Client: The target is a carrier domain-containing protein from a Rhodothermaceae bacterium, possibly just one domain of it.

Target sequence: MATTEQRFQSLLEQHLGISDPDAINSSASDLGINSVDAVSFLKEVCNEFNVNITPEDAVNLGSMRAVVDHIEAGG

Starting minibinder, 77 residues: SNSEADERLVATVVAVLLPFIPQDPDNAEENARQLIKLLRPDDDEDEEEEERLLKRVLKRLKPEIEKAKKEKKKKKQ

Predicted starting complex, target first:
């Protein structure tokens, strides 16, 4: 049974080509992901987990780990 | 109303772009244009409306863009 984190890491690899397991602890800008690609990836995350996270919410959360924690709390 | 939805979109694009401007101020206009297209409803393809929204986004980002360009010049010294 895949965890939320494992599923999120699969999306990172699939959509952004990022396979470093520690990448989840960084922000999109720290990883060199541009703003447009970061928003596009967020849309894929929302589709996968059936959640509604605005781009502004993701900015305020500050890391992809915080986004995963938000998803686990029920969005 | 349309004006509330427009303001929410403009504010979102500004908030998303602000962290990226210090590193890449020269691409702010293109990035803003692409984000507006990405975040608008798919079945609303009014180019004139997109340009109006872009001008509003860029007006709000202009002080930060200018600040970032000045900081790049200072580091050159």
């Amino acid at each position: 049974m895949a965890t939320t984190e494992q599923r999120f890491q699969s999306l990172l690899e699939q959509h952004l080509g990022i396979s470093d397991p520690d990448a989840i602890n960084s922000s999109a800008s720290d990883l060199g992901i541009n703003s447009v690609d970061a928003v596009s990836f967020l849309k894929e995350v929302c589709n996968e987990f059936n959640v509604n996270i605005t781009p502004e919410d993701a900015v305020n959360l500050g890391s992809m780990r915080a986004v995963v924690d938000h998803i686990e709390a029920g969005g | 109303s349309n004006s509330e939805a427009d303001e929410r979109l403009v504010a979102t694009v500004v908030a998303v772009l602000l962290p990226f401007i210090p590193q890449d101020p020269d691409n702010a206009e293109e990035n803003a244009r692409q984000l507006i297209k990405l975040l608008r409803p798919d079945d609303d393809e009014d180019e004139e409306e997109e340009e109006r929204l872009l001008k509003r986004v860029l007006k709000r980002l202009k002080p930060e863009i200018e600040k970032a360009k000045k900081e790049k010049k200072k580091k050159k010294q």

Where is the site?

Consultant: It covers helical surface from target Ala28 to Lys43 and from Pro55 to Asn60, including a loop at Gly32, Ile33 and Asn34. Every structure and binding effect here is computed, not measured. Each candidate is compared with the parent sequence, the best design so far.

Client: Take A15I, Q34K, L38R and E50N. Binder Ala15 touches target Glu56, Gln34 meets target Val36, and Leu38 lies against target Val39 and Lys43. Glu50 has no steady contact.

Consultant: The set is expected to hurt, and no reliable pose emerges. New positive charges near the target's valines and Lys43 may be unwelcome, but no single replacement can be blamed.

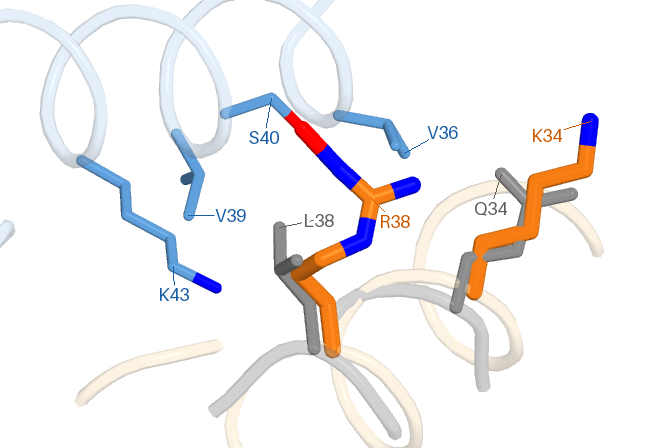
L38R and Q34K beside target Val36, Val39, Ser40 and Lys43, with old side chains gray, new ones orange and target residues blue. The close-ups each come from a single predicted structure, whose polar contacts are dashed; the description keeps to bonds found in a majority of the models.

Client: What about P22K, Q23N, E29R and K70A? None of the old residues holds a contact with the target.

Consultant: A predicted gain, so this becomes the parent sequence. In the binder's first helix, Lys22 forms a salt bridge with target Asp30, and Asn23 hydrogen-bonds to the backbone of target Ser29. These probably matter more than the other two replacements, which make no steady contact.

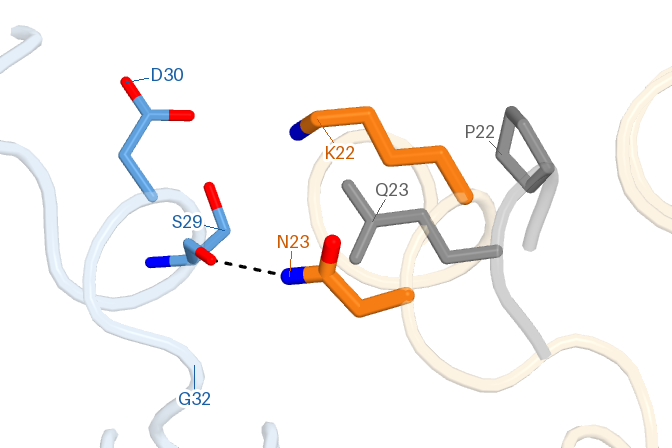
Q23N and P22K with target Ser29, Asp30 and Gly32.

Client: And V16A with L38V? Binder Val16 rests on target Pro55, and Leu38, in the second helix, on target Val39 and Lys43.

Consultant: That pair is a predicted loss. Ala16 still reaches target Pro55, but Val38 keeps only the backbone hydrogen bond to target Lys43, and the binder's Lys22 salt bridge disappears. The shorter side chains may fill the interface less well.

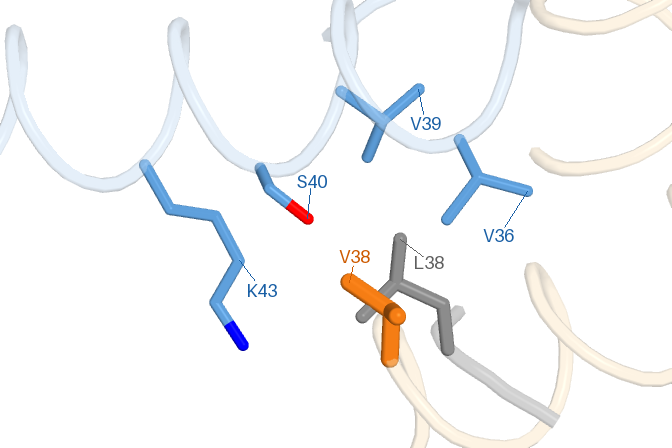
L38V with target Val36, Val39, Ser40 and Lys43.

Client: How do F20Y and N31W fare? Binder Phe20 nestles among target Ala28, Ser29, Ile33, Asn34, Ser35 and Ala38, while Asn31 grazes target Ser35 and Val36.

Consultant: They are expected to hurt badly. Tyr20 hydrogen-bonds to the backbone of target Ile33 but loses both alanines, and binder Lys22 and Asn23 lose their polar links. Trp31 makes only glancing contact. The pocket may lack room for a hydroxyl, though tryptophan's bulk could also contribute.

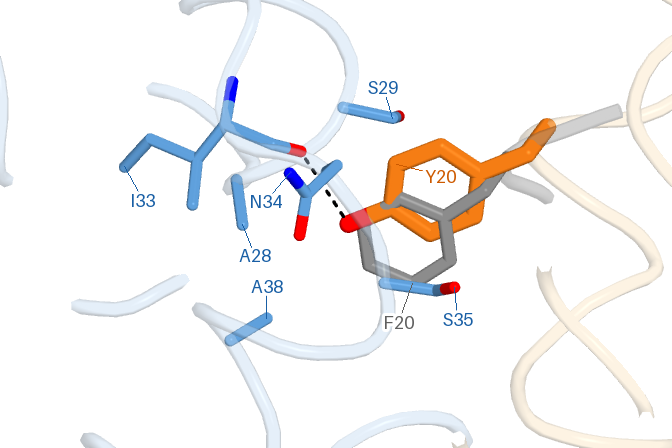
F20Y among target Ala28, Ser29, Ile33, Asn34, Ser35 and Ala38.

Client: Consider L17H and P19L. Binder Leu17 brushes target Ser35, and Pro19 sits against target Val59.

Consultant: The prediction is essentially unchanged, so the parent sequence stays. His17 hydrogen-bonds to target Ser35 and Leu19 keeps proline's partner. Binder Lys22 and Asn23 gain contacts while Ala15 and Val16 lose theirs, perhaps an even trade.

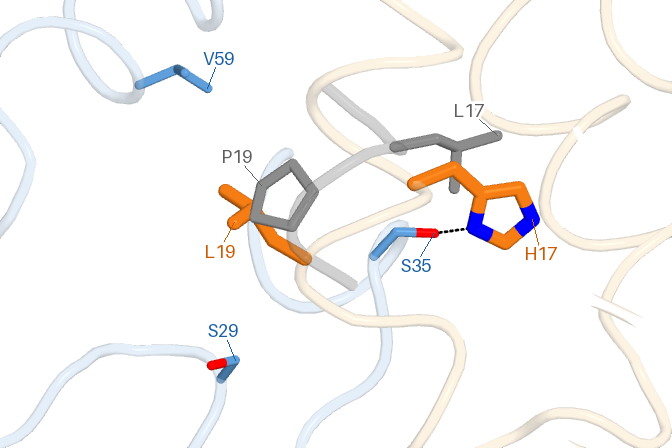
P19L and L17H with target Ser29, Ser35 and Val59.

Client: What of L17A with F20K? That alters the light touch on target Ser35 and the ring in the pocket beside it.

Consultant: A large predicted loss, with no dependable placement of the binder. Putting a charge where phenylalanine meets the target's alanines and isoleucine is the likely cost, although L17A is not separated from it.

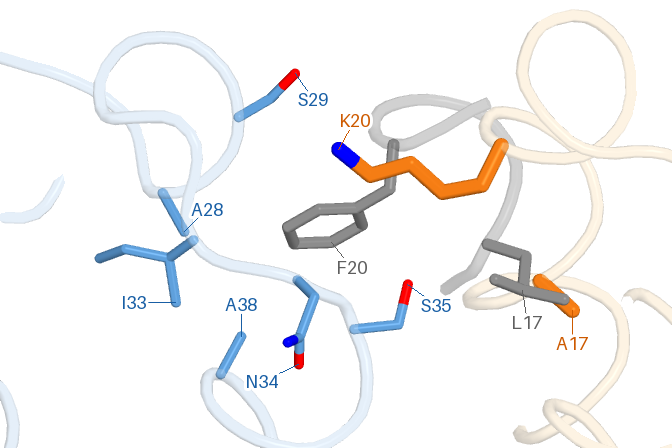
F20K and L17A near target Ala28, Ile33, Ser35 and Ala38.

Client: Then K22P, E30K and E50L? Binder Lys22 pairs with target Asp30, and neither glutamate has a steady target partner.

Consultant: This candidate is expected to hurt. Proline cannot make the salt bridge, and binder Leu38 loses its backbone hydrogen bond to target Lys43. That fits a useful role for the charge pair, without isolating it.

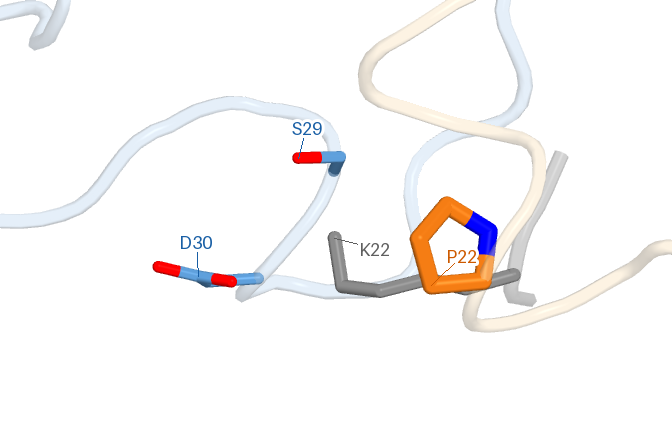
K22P beside target Ser29 and Asp30.

Client: Suppose F20H, N31K and L35Q come together. Binder Phe20 fills its pocket, Asn31 skims target Ser35 and Val36, and Leu35 covers those two and target Val39.

Consultant: The predicted loss is large, and the complex is too uncertain to read contacts from. Two hydrophobic side chains turn polar at once, which plausibly undoes the central packing.

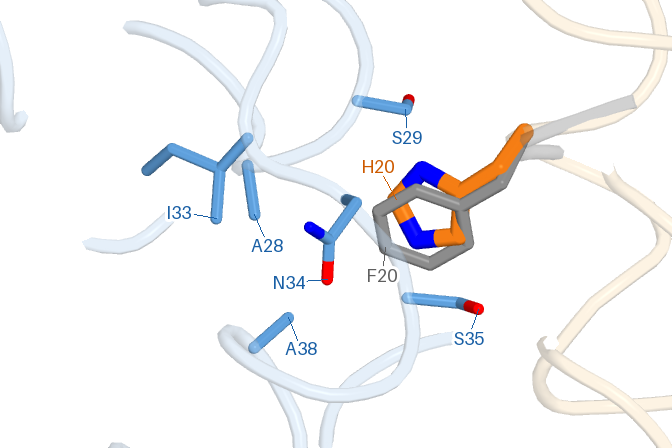
F20H, laid onto the parent sequence's pose, near target Ala28, Ile33, Ser35 and Ala38.

Client: How about L17Q, E50D and K55E? Binder Leu17 hardly reaches target Ser35, and the other two, in the third helix, have no lasting contact.

Consultant: They are expected to help, and all three enter the parent sequence. Gln17 settles against target Ser35, Lys22 against target Ser29, and Asn23 adds target Gly32 and a hydrogen bond to the Ile33 backbone. Binder Ala15, Pro19 and Leu38 give up contacts. Glutamine may suit the polar serine and let the binder sit closer to the loop.

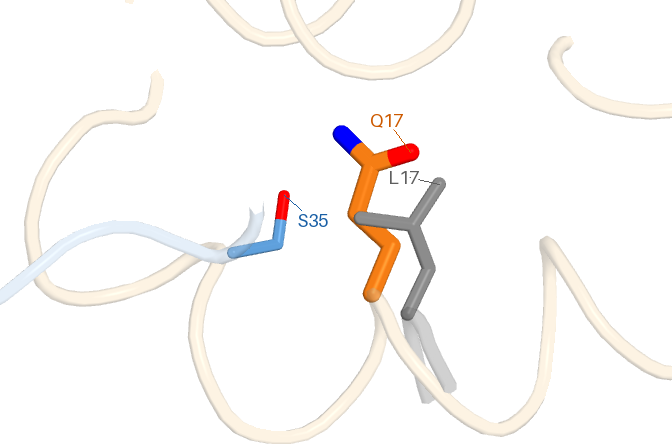
L17Q beside target Ser35.

Client: What happens with N23D, N31L and L35F? Binder Asn23 bonds to the target backbone at Ser29 and Ile33, Asn31 touches target Val36, and Leu35 spans target Ser35, Val36 and Val39.

Consultant: They are expected to hurt severely, leaving no trustworthy pose. Aspartate lacks asparagine's side-chain hydrogen-bond donor and brings negative charge near target Asp30, while phenylalanine may crowd the valines. Any of the three replacements could contribute.

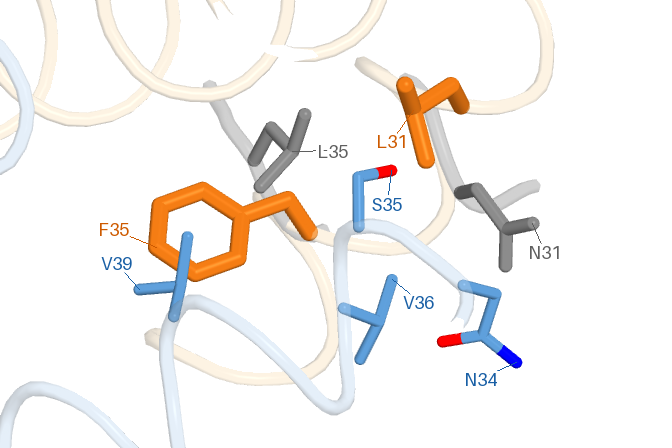
L35F and N31L with target Asn34, Ser35, Val36 and Val39.

Client: And A15R with K76A? Binder Ala15 now only grazes target Val59, and Lys76 has no steady contact.

Consultant: This is a predicted gain, and both are carried forward. Arg15 lies along target Glu56 and hydrogen-bonds to target Asn60. Its reach and positive charge probably suit that acidic, polar edge, making it the likelier contributor.

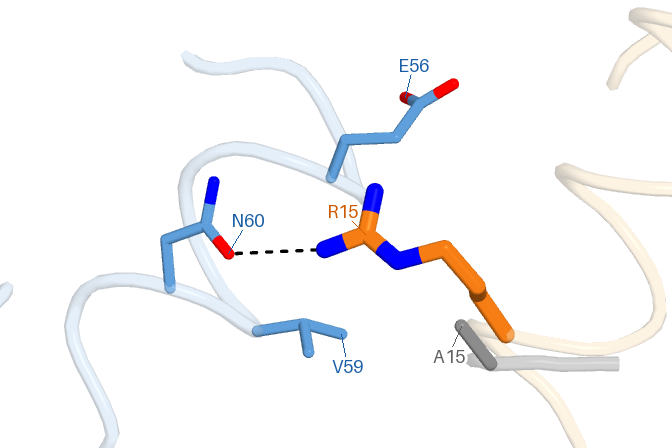
A15R with target Glu56, Val59 and Asn60.

Client: What about D24F and L38V? Asp24, in a binder loop, hydrogen-bonds to target Asn34. Leu38 lightly touches target Val36, Val39, Ser40 and Lys43.

Consultant: Together they give a predicted loss. Phe24 spreads over target Gly32, Ile33 and Asn34 without the hydrogen bond, and Val38 only brushes target Val39. The target loop may prefer a polar partner, but L38V also appears in an earlier loss.

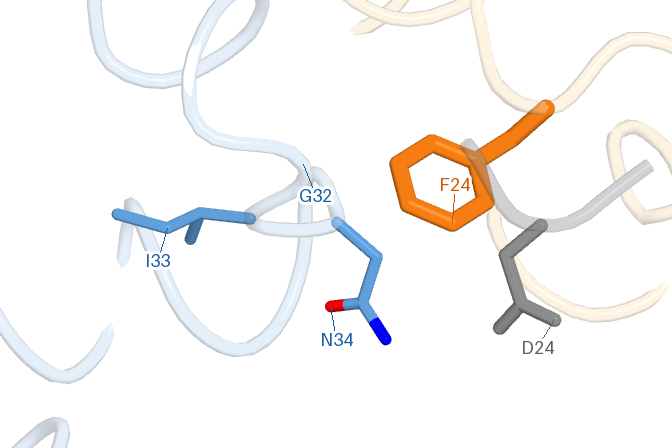
D24F against target Gly32, Ile33 and Asn34.

Client: Take R15N and K22T. Binder Arg15 engages target Glu56 and Asn60, and Lys22 engages target Ser29 and Asp30.

Consultant: These replacements are expected to hurt. Asn15 hydrogen-bonds to target Glu56 but misses Asn60, and Thr22 holds no contact. Both positions seem to benefit from long, positive side chains.

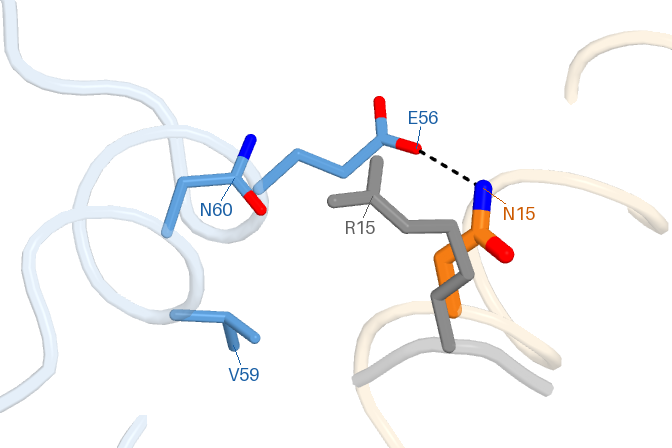
R15N with target Glu56, Val59 and Asn60.

Client: How does Q17L with D42E compare? Binder Gln17 rests on target Ser35, and Asp42, in a loop, has no steady partner.

Consultant: It comes out as a predicted loss. Leu17 scarcely meets the serine, and binder Lys22 and Asn23 shed the contacts that arrive with Gln17. Since Glu42 makes no steady contact either, position 17 is the more probable cause.

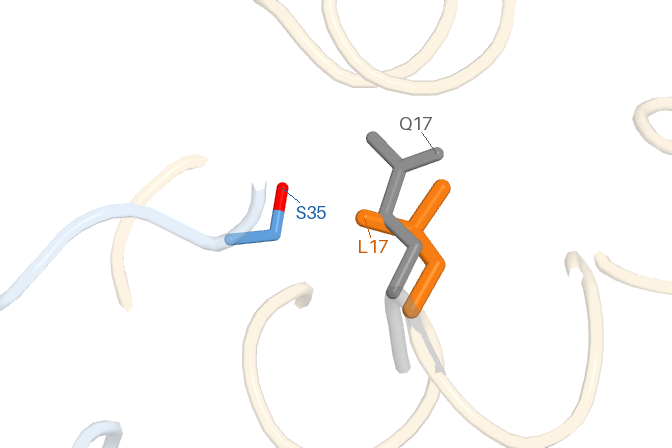
Q17L beside target Ser35.

Client: And R15A, N23Q and A70K? Binder Arg15 meets target Glu56 and Asn60, Asn23 bonds to the target backbone, and Ala70 has no stable contact.

Consultant: Restoring those starting residues is expected to hurt. Ala15 just skims target Val59, Gln23 just skims target Ser29, and the binder's Lys22 salt bridge goes. Glutamine may be too long to place its amide as asparagine does, though losing arginine confounds that reading.

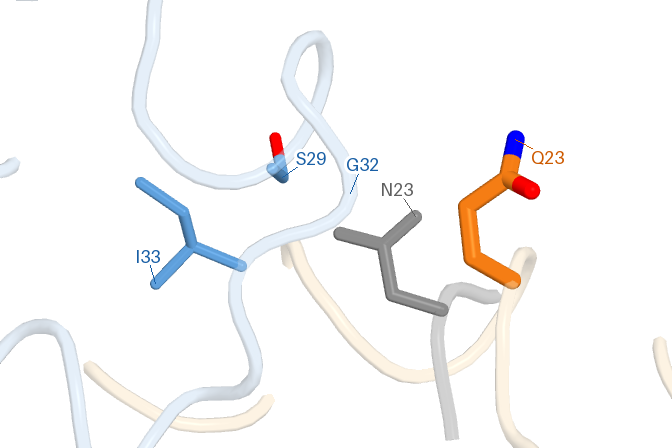
N23Q with target Ser29, Gly32 and Ile33.

Client: Consider Q17L, L38Q, L53M and K73A. Binder Gln17 contacts target Ser35, Leu38 sits loosely by the target helix from Val36 to Lys43, and the others lack steady contacts.

Consultant: The combination is a predicted loss. Gln38 makes hydrogen bonds with target Val36, Ser40 and Lys43, but Leu17 again only brushes its serine, and binder Lys22 and Asn23 lose contacts. The looser hold around the target loop may outweigh the new bonds.

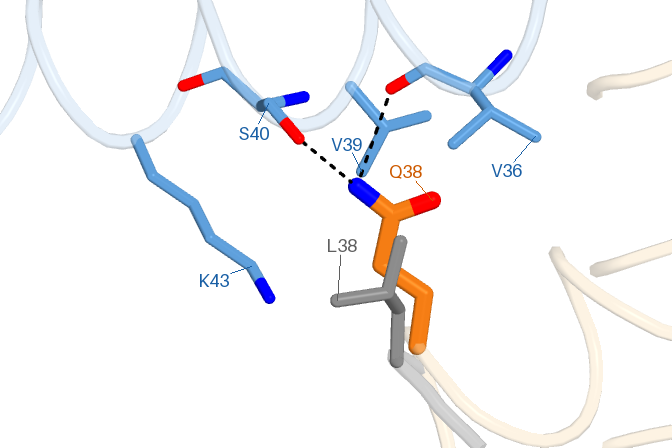
L38Q with target Val36, Val39, Ser40 and Lys43.

Client: What of P19Q and N31D? Binder Pro19 is in slight contact with target Ser29, and Asn31 leans on target Val36.

Consultant: The pair is expected to hurt. Gln19 gains a backbone hydrogen bond to target Ser29 and touches target Val59, Asp31 stays on target Val36, and binder Val16 leaves target Pro55. The contacts don't clearly explain this result, though a charge beside valine may be costly.

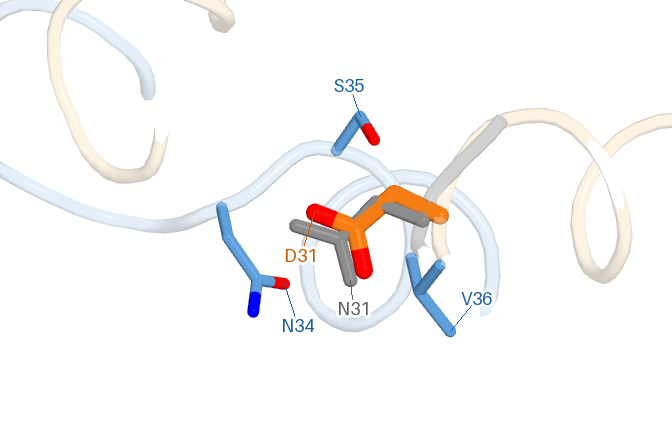
N31D with target Asn34, Ser35 and Val36.

Client: Which design is best overall?

Consultant: The parent sequence carrying A15R, L17Q, P22K, Q23N, E29R, E50D, K55E, K70A and K76A. It is a large predicted gain over the start, with a confidently modelled interface.

Final sequence: SNSEADERLVATVVRVQLPFIKNDPDNARENARQLIKLLRPDDDEDEEEDERLLERVLKRLKPEIEKAKAEKKKKAQ

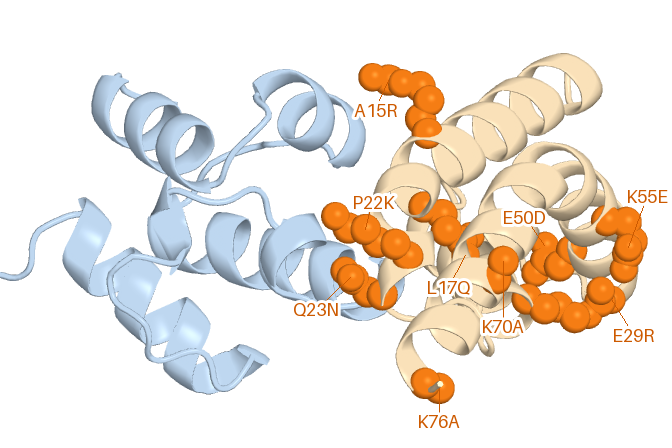
The whole final complex, with the target pale blue, the binder pale orange and side chains that differ from the start as orange spheres.

Client: So what does this target want from a binder?

Consultant: The predictions favor a hydrophobic center, with binder Phe20 in the pocket by target Ala28, Ile33 and Ala38, and binder Leu35 on target Val36 and Val39. Binder Val16 adds packing on target Pro55.

Around that, they favor long, positive side chains: Lys22 for target Asp30, and Arg15 for target Glu56 and Asn60. They also favor polar groups along the target loop: Asn23 for its backbone, Asp24 for target Asn34, and Gln17 for the neighboring target Ser35.

They disfavor candidates that put polar or charged groups at binder position 20, swap Leu35 for glutamine or phenylalanine, or replace Asn31 or Leu38. These replacements all come in groups, so each preference is an inference. Extra hydrogen bonds are not expected to help when they come at the expense of the pocket or the contacts along the loop.